# Side-chain swaps in an antibody Fv against CyaY

The target is the iron-sulfur cluster assembly protein CyaY from Gammaproteobacteria: MEAQEFHAKADELFLAIEQWLETESDDIDFESQEGLLTIILPNTQRLIFSRQTSLGEIWLASPQGAYHFQYQNGAWRTRQDQLLLETLVAIVEAQANIRLDLTHFGK

The starting Fv, numbered sequentially along each chain (H: marks heavy, L: light, and target residues have no prefix), is: VH: QVQLQQWGAGLLKPSETLSLTCGVYGESLDDYFWSWVRQPPGKRLEWIGEILPRGLTEYHPSLKSRVTISLDMSKNQFSLNLTSVTAADTAVYFCARIDWDDNRGLDPWGQGTLVTVSS VL: DIQMTQSPSFVSASVGDRVTITCRASQGIEKNLAWYQQKPGKAPKLVIYAASNLESGVPSRFSGSGSGTEFTLTISSLQPEDFATYYCQHNGLQPSFGQGTKLEIK

Predicted structure:
Amino acid sequence: MEAQEFHAKADELFLAIEQWLETESDDIDFESQEGLLTIILPNTQRLIFSRQTSLGEIWLASPQGAYHFQYQNGAWRTRQDQLLLETLVAIVEAQANIRLDLTHFGK
Amino acid sequence: QVQLQQWGAGLLKPSETLSLTCGVYGESLDDYFWSWVRQPPGKRLEWIGEILPRGLTEYHPSLKSRVTISLDMSKNQFSLNLTSVTAADTAVYFCARIDWDDNRGLDPWGQGTLVTVSS
Amino acid sequence: DIQMTQSPSFVSASVGDRVTITCRASQGIEKNLAWYQQKPGKAPKLVIYAASNLESGVPSRFSGSGSGTEFTLTISSLQPEDFATYYCQHNGLQPSFGQGTKLEIK
Repeated sequence: MEAQEFHAKADELFLAIEQWLETESDDIDFESQEGLLTIILPNTQRLIFSRQTSLGEIWLASPQGAYHFQYQNGAWRTRQDQLLLETLVAIVEAQANIRLDLTHFGK
Repeated sequence: QVQLQQWGAGLLKPSETLSLTCGVYGESLDDYFWSWVRQPPGKRLEWIGEILPRGLTEYHPSLKSRVTISLDMSKNQFSLNLTSVTAADTAVYFCARIDWDDNRGLDPWGQGTLVTVSS
Repeated sequence: DIQMTQSPSFVSASVGDRVTITCRASQGIEKNLAWYQQKPGKAPKLVIYAASNLESGVPSRFSGSGSGTEFTLTISSLQPEDFATYYCQHNGLQPSFGQGTKLEIK
């Protein structure tokens, strides 16, 4: 994937995640920096998305573990075929008891 | 092969600042997370904190008000500062790489530095 | 944060014995668990990563299993050089270690 295309896909993803989480809960905060999206949960735990442009990957660091996603077959997924959005849903539910509805994503 | 070598003063008086440096050889700081862990004599390993890409940090809540972890990209080093030390901060301090490609955990580790805070 | 609890705290066993050490996480961590061996005066050494993967250079008598909240480290035929303290650790933003299991050879 070309660097320009990677950044376009990553921009689209980060914006969609922010919009989705704002719709799903008033209790989630965000901080954006160049190449980083930090999600702050009500328990003050942080989830950190980072762009790894040289690898064409988006990395997620969370209290439960770290995950590396590549854009393949229309979705961001790990080498073990774990989908980014499903991973995020599971982490947010485990850490904050906030249920996220994937059918609302990207509307 | 990546290697971590650490240095800094090992004997402190109460209220002084602990300052340790970890040099990273064979890899770039950009490729990994970096961590400090300590072990008080005869006790379990205790995570102190870590530094993430672009300099974001996470610290153990009990130490957050006193601890700073920093990167020096030009020297390929990262450091630990812990202010206002007491005898409870006496421990062997380790730097370590967090290898998150396969969720490997901490590998490799520095050799360790015994820091003793006198009473 | 996620707490790690090891059992037993102490094992006394003979060369050739099978030894099993367990580790429990206070909440699910999938397979994000590492096992370390530490000998006196030394830094810990990675033995098992991602719950079940053997680190390069570690003898095949070591194995790990588990997922979610329950994990085990097994040494299938204990050797004299396996005398050490073993720690589990969940691998995440705020990692934590179990209290350790001291393995002593009779």

All structures and binding outcomes here are computed predictions, not experimental measurements.

## Design 1: L:I29L + L:L93V

L:I29, in CDR-L1, only grazes Q64. L:L93, in CDR-L3, packs against R46, I48, A61 and S62 and shares a backbone hydrogen bond with S62.

Predicted binding is stronger, and this design becomes the reference. The pose shifts: L:V93 gives up S62 but keeps the other three neighbours, while L:L29 settles against P63. L:I2 now reaches Q45, the L:G28 backbone hydrogen-bonds to Q95, and L:E30 hydrogen-bonds to Q64. The pair may seat the light chain better, though neither swap can be credited alone.

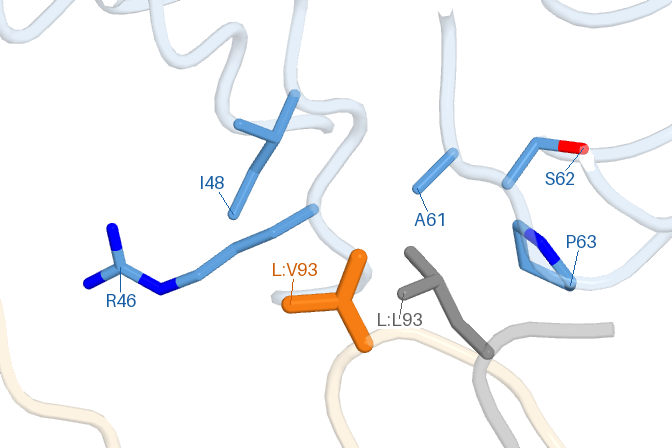
L:L93V beside R46, I48, A61, S62 and P63, with the old side chain gray, the new one orange and target residues blue. Dashes in these pictures mark polar contacts in a single prediction; the description keeps to bonds found in a majority of the models.

## Design 2: L:E30S + L:V93F

L:E30 packs against and hydrogen-bonds to Q64, in a target loop. L:V93 rests on the strand residues R46, I48 and A61.

The pair is predicted to bind far more weakly, and the reference stays. No reliable pose emerges, so there are no new contacts to read. Serine may be too short to reach Q64, phenylalanine may be too bulky for the strand surface, or both.

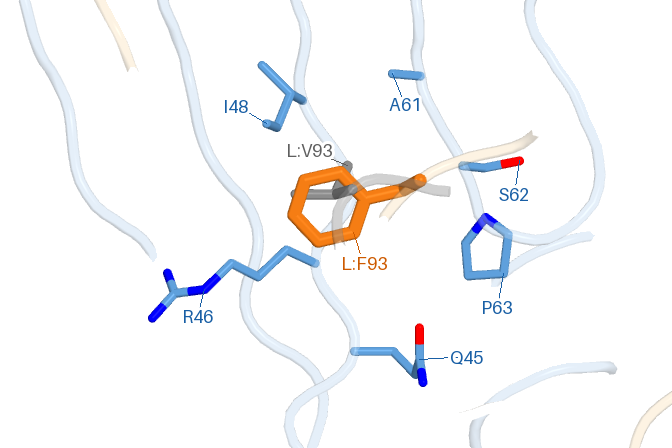
L:V93F with R46, I48, A61 and nearby target residues.

## Design 3: H:L52R

H:L52, in CDR-H2, lies against I48, making a simple hydrophobic contact.

The swap underperforms in silico and is dropped. Arginine scarcely reaches I48. A flexible, charged side chain is probably a poor substitute for leucine over this nonpolar spot.

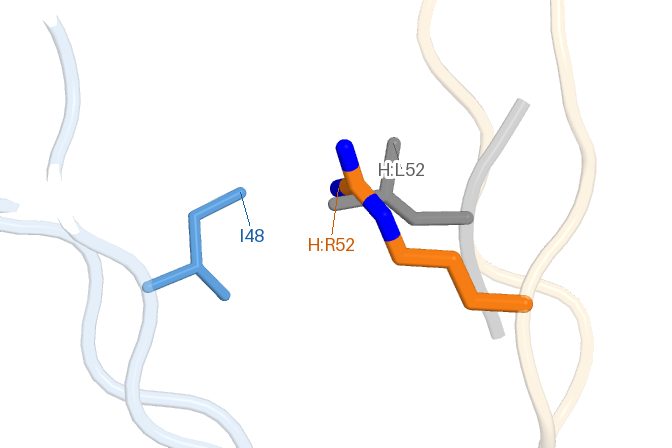
H:L52R and the target's I48.

## Design 4: H:L56V + L:V93L

H:L56, in CDR-H2, covers Q33 and L36, while L:V93 sits on R46, I48 and A61.

Predicted binding is weaker, so neither swap is kept. H:V56 retains only L36. The restored L:L93 recovers S62 and its backbone hydrogen bond, and L:N32 bonds to the Q64 backbone. However, the links from L:I2 to Q45, L:G28 to Q95 and L:E30 to Q64 are lost. The light chain seems to trade one set of contacts for another, although the shorter H:V56 could also account for the drop.

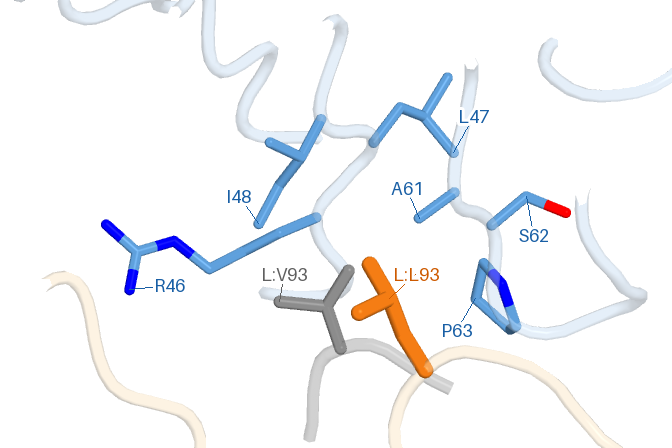
L:V93L among R46, L47, I48, A61, S62 and P63.

## Design 5: H:R54N

H:R54, in CDR-H2, makes only glancing contact with the loop residues E34 and G35.

Asparagine here is expected to hurt, and the reference is unchanged. H:N54 hydrogen-bonds to the R51 backbone and packs on Q52, and H:F33 meets W59. But H:L52 leaves I48, and H:E58 loses both its packing and its salt bridge with R46. The new contacts apparently come at the expense of more valuable ones.

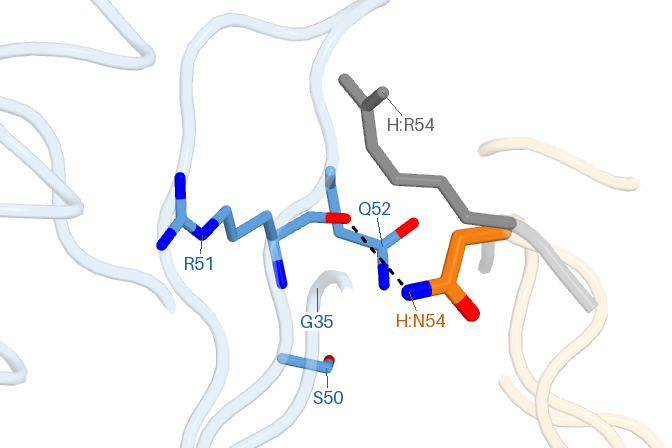
H:R54N near G35, S50, R51 and Q52, with the earlier binder overlaid on the new pose.

## Design 6: H:R54Y

The same H:R54, at the fringe of E34 and G35, now becomes tyrosine.

This design outperforms the reference in silico and replaces it. H:Y54 lies against G35 and L36 and hydrogen-bonds to the R51 backbone. Glycine leaves room for a flat ring to approach, and leucine offers it a nonpolar partner. Asparagine also reached R51, so the advantage probably lies in making that bond while adding packing and sparing the neighbouring contacts.

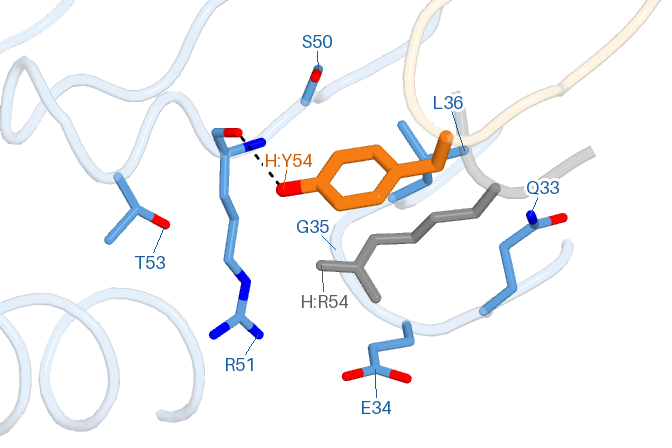
H:R54Y with E34, G35, L36, R51 and surrounding target residues.

## Design 7: L:Q27N

L:Q27, in CDR-L1, sits loosely beside N43, A94 and the helix residue Q95.

The shorter amide is predicted to bind more tightly and joins the reference. L:N27 forms a hydrogen bond with Q95. Removing one methylene keeps the same chemistry but probably places the amide better, with less flexibility to lose on binding.

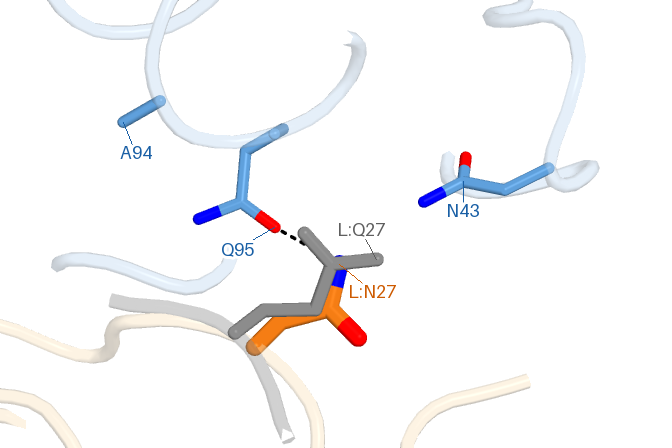
L:Q27N beside N43, A94 and Q95.

## Design 8: H:L56F + L:L29I

In the current reference, H:L56 packs on L36 and L:L29 on P63.

Together the swaps are predicted to be harmful, and both are discarded. H:F56 spreads across Q33, L36 and I48, and L:I29 still meets P63. H:L52 picks up L36, and L:H90 packs on P63 and bonds to its backbone. Yet H:Y54 loses G35, L36 and its bond to R51. The phenyl ring may displace the tyrosine from their shared patch, though L:L29I could contribute too.

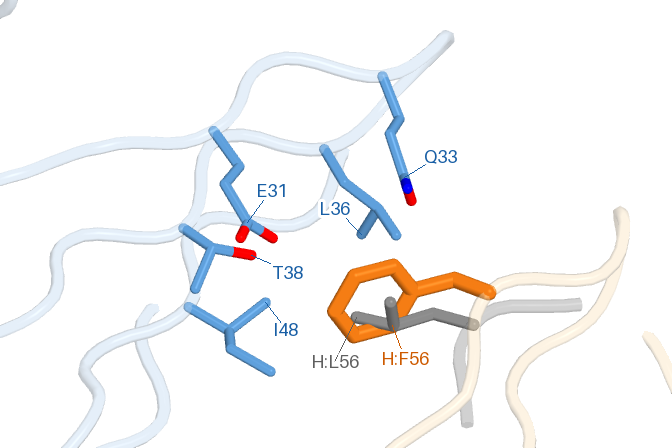
H:L56F with E31, Q33, L36, T38 and I48.

## Design 9: H:Y54N + L:E30G

H:Y54 engages G35, L36 and the R51 backbone. L:E30 packs on Q64 and hydrogen-bonds to both Q64 and Y67.

Predicted binding is much weaker, and the reference holds. H:N54 finds no lasting partner, L:G30 only brushes Q64, and L:N27 loses its bond to Q95. Stripping contacts from both chains at once plausibly loosens the whole interface, but the two effects cannot be separated.

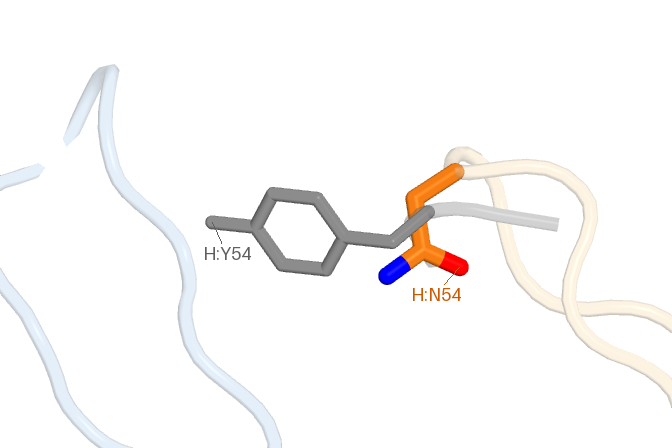
H:Y54N, with the earlier binder overlaid on the new pose and no target residues drawn.

## Design 10: H:D101Q + L:V93L

H:D101, in CDR-H3, rests against W59. L:V93 again starts on R46, I48 and A61.

This combination underperforms in silico and is set aside. H:Q101 still touches W59, and L:L93 adds L47 to the valine's neighbours, so the contacts do not explain the decline. Both designs that restore leucine here have fared worse, which hints at a preference for valine, but each carries a second swap.

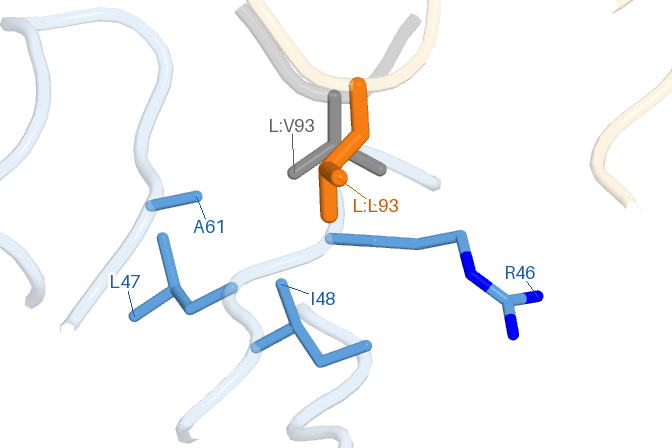
L:V93L against R46, L47, I48 and A61.

## Design 11: H:L56H

H:L56 has L36 as its packing partner in the reference.

Histidine is predicted to be harmless, with binding about the same, and the reference stays as it is. H:H56 keeps L36 and both packs against and hydrogen-bonds to Q33, suiting a spot that is part polar and part nonpolar. H:L52 and H:E58 gain contact with I48, while L:E30 loses its bond to Y67. The gains and the loss may simply cancel.

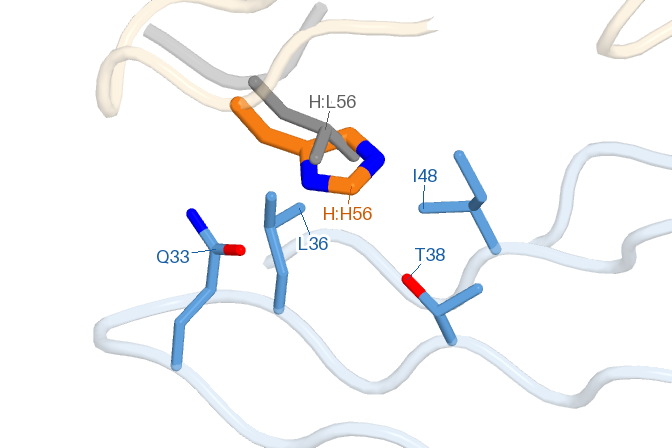
H:L56H with Q33, L36, T38 and I48.

## Design 12: H:N103G

H:N103, in CDR-H3, hydrogen-bonds to the backbone of A66.

The glycine variant is predicted to bind more weakly and is not kept. H:G103 has no persistent contact with the target. Losing the amide probably costs a useful hold on the main chain, and glycine may also make the loop floppier.

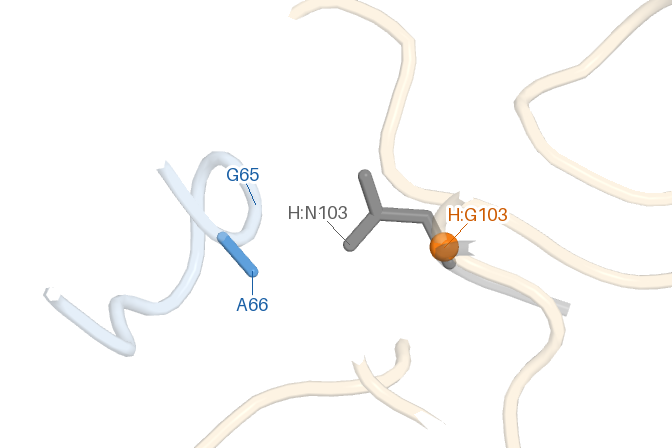
H:N103G next to G65 and A66.

## Design 13: H:W100Q

H:W100, also in CDR-H3, lays its indole over A61 and A66.

This swap is expected to hurt badly, leaving the reference in place. H:Q100 no longer packs on the alanines and just skims W59. Two small side chains likely leave a shallow nonpolar surface that a broad ring can cover and a slender polar chain cannot.

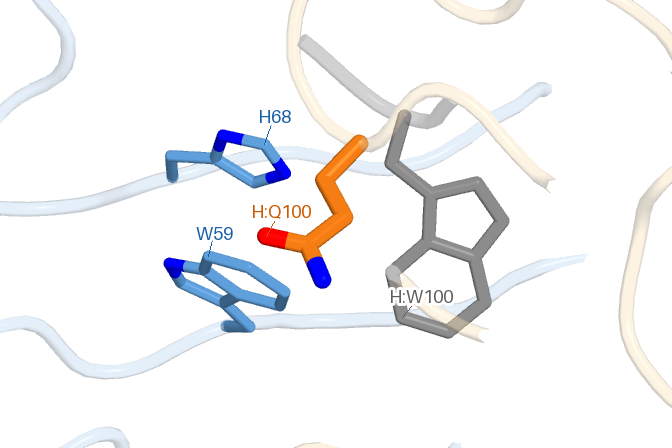
H:W100Q near W59 and H68, with the earlier binder overlaid on the new pose.

## Design 14: L:L29Q

L:L29 packs against the ring of P63 in the target loop.

With glutamine, predicted binding is far weaker, and leucine is retained. The complex has no dependable pose, so any explanation is tentative. Both leucine and isoleucine can pack on P63, and a polar amide may serve that contact poorly. A hydrophobic residue here also commonly supports the shape of CDR-L1.

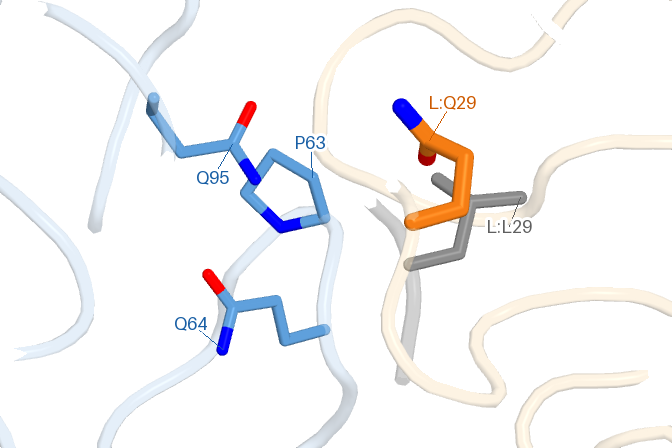
L:L29Q overlaid on the reference pose, with P63, Q64 and Q95.

## Design 15: L:G92N

L:G92, in CDR-L3, lies near S62 and P63 but hardly contacts them.

The variant underperforms by a wide margin in silico and is dropped. Its placement on the target is too uncertain to interpret. There may be no room for a side chain, or CDR-L3 may need a backbone conformation that glycine adopts most easily. A residue with little contact is not necessarily free to change.

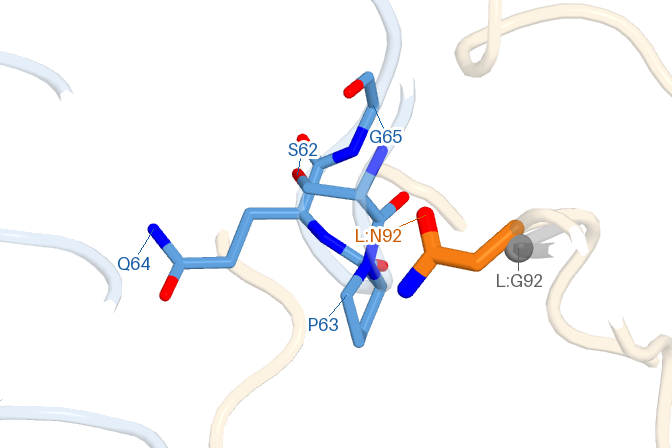
L:G92N overlaid on the reference pose, with S62, P63, Q64 and G65.

## Design 16: H:L56H + H:D101Y

H:L56 sits against L36, and H:D101 against W59.

The pair is predicted to be helpful and becomes the reference. H:H56 again packs on Q33 and L36 and bonds to Q33, with H:E58 reaching I48. H:Y101 packs on W59, now joined by H:F33 and H:W100. Since histidine alone changed little, the comparison points to the tyrosine, at least in the presence of H:H56. An aromatic cluster plausibly suits the target's indole better than a nearby carboxylate or amide does.

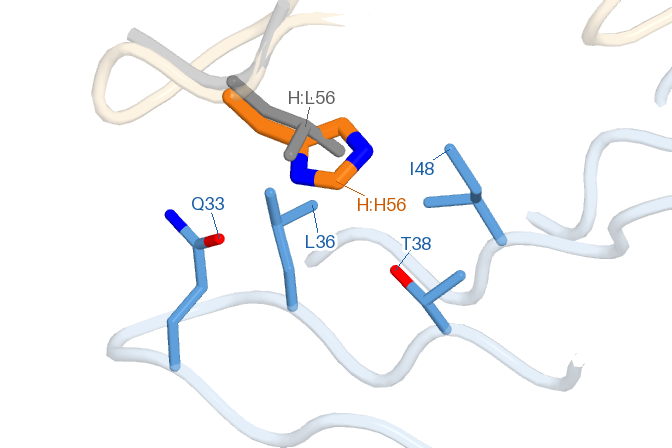
H:L56H beside Q33, L36, T38 and I48.

## The resulting Fv and its interface

Design 16 is the best overall, carrying H:R54Y + H:L56H + H:D101Y + L:Q27N + L:I29L + L:L93V. It is predicted to bind far more tightly than the starting Fv, with a confidently modelled interface.

Its sequence is: VH: QVQLQQWGAGLLKPSETLSLTCGVYGESLDDYFWSWVRQPPGKRLEWIGEILPYGHTEYHPSLKSRVTISLDMSKNQFSLNLTSVTAADTAVYFCARIDWYDNRGLDPWGQGTLVTVSS VL: DIQMTQSPSFVSASVGDRVTITCRASNGLEKNLAWYQQKPGKAPKLVIYAASNLESGVPSRFSGSGSGTEFTLTISSLQPEDFATYYCQHNGVQPSFGQGTKLEIK

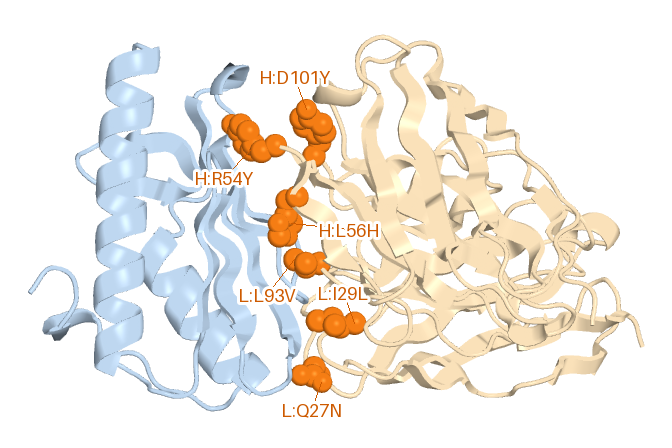
The whole complex, with the target pale blue, the binder pale orange and side chains that differ from the start as orange spheres.

The predictions favor aromatic and hydrophobic cover for the target's strands. H:W100 spans W59, A61 and A66, with H:Y101 and H:F33 also gathered on W59. H:L52 and the compact L:V93 cover I48, and H:E58 supplies a negative charge to R46. Beside them, H:Y54 combines packing on G35 and L36 with a bond to the R51 backbone, while H:56 accepts leucine or histidine.

Around the S62 to G65 loop and beyond, they favor leucine at L:29 against P63, glycine at L:92, and well-placed polar groups: L:E30 for Q64 and Y67, L:N27 for Q95, and H:N103 for the A66 backbone.

They argue against polar or charged replacements at H:52, H:100 and L:29, asparagine at H:54 or L:92, and removing the amide at H:103. Shortening L:30, enlarging L:93, and valine or phenylalanine at H:56 also look unfavorable, though these were seen only in paired swaps. Above all, the predictions favor new contacts that leave the existing anchors in place.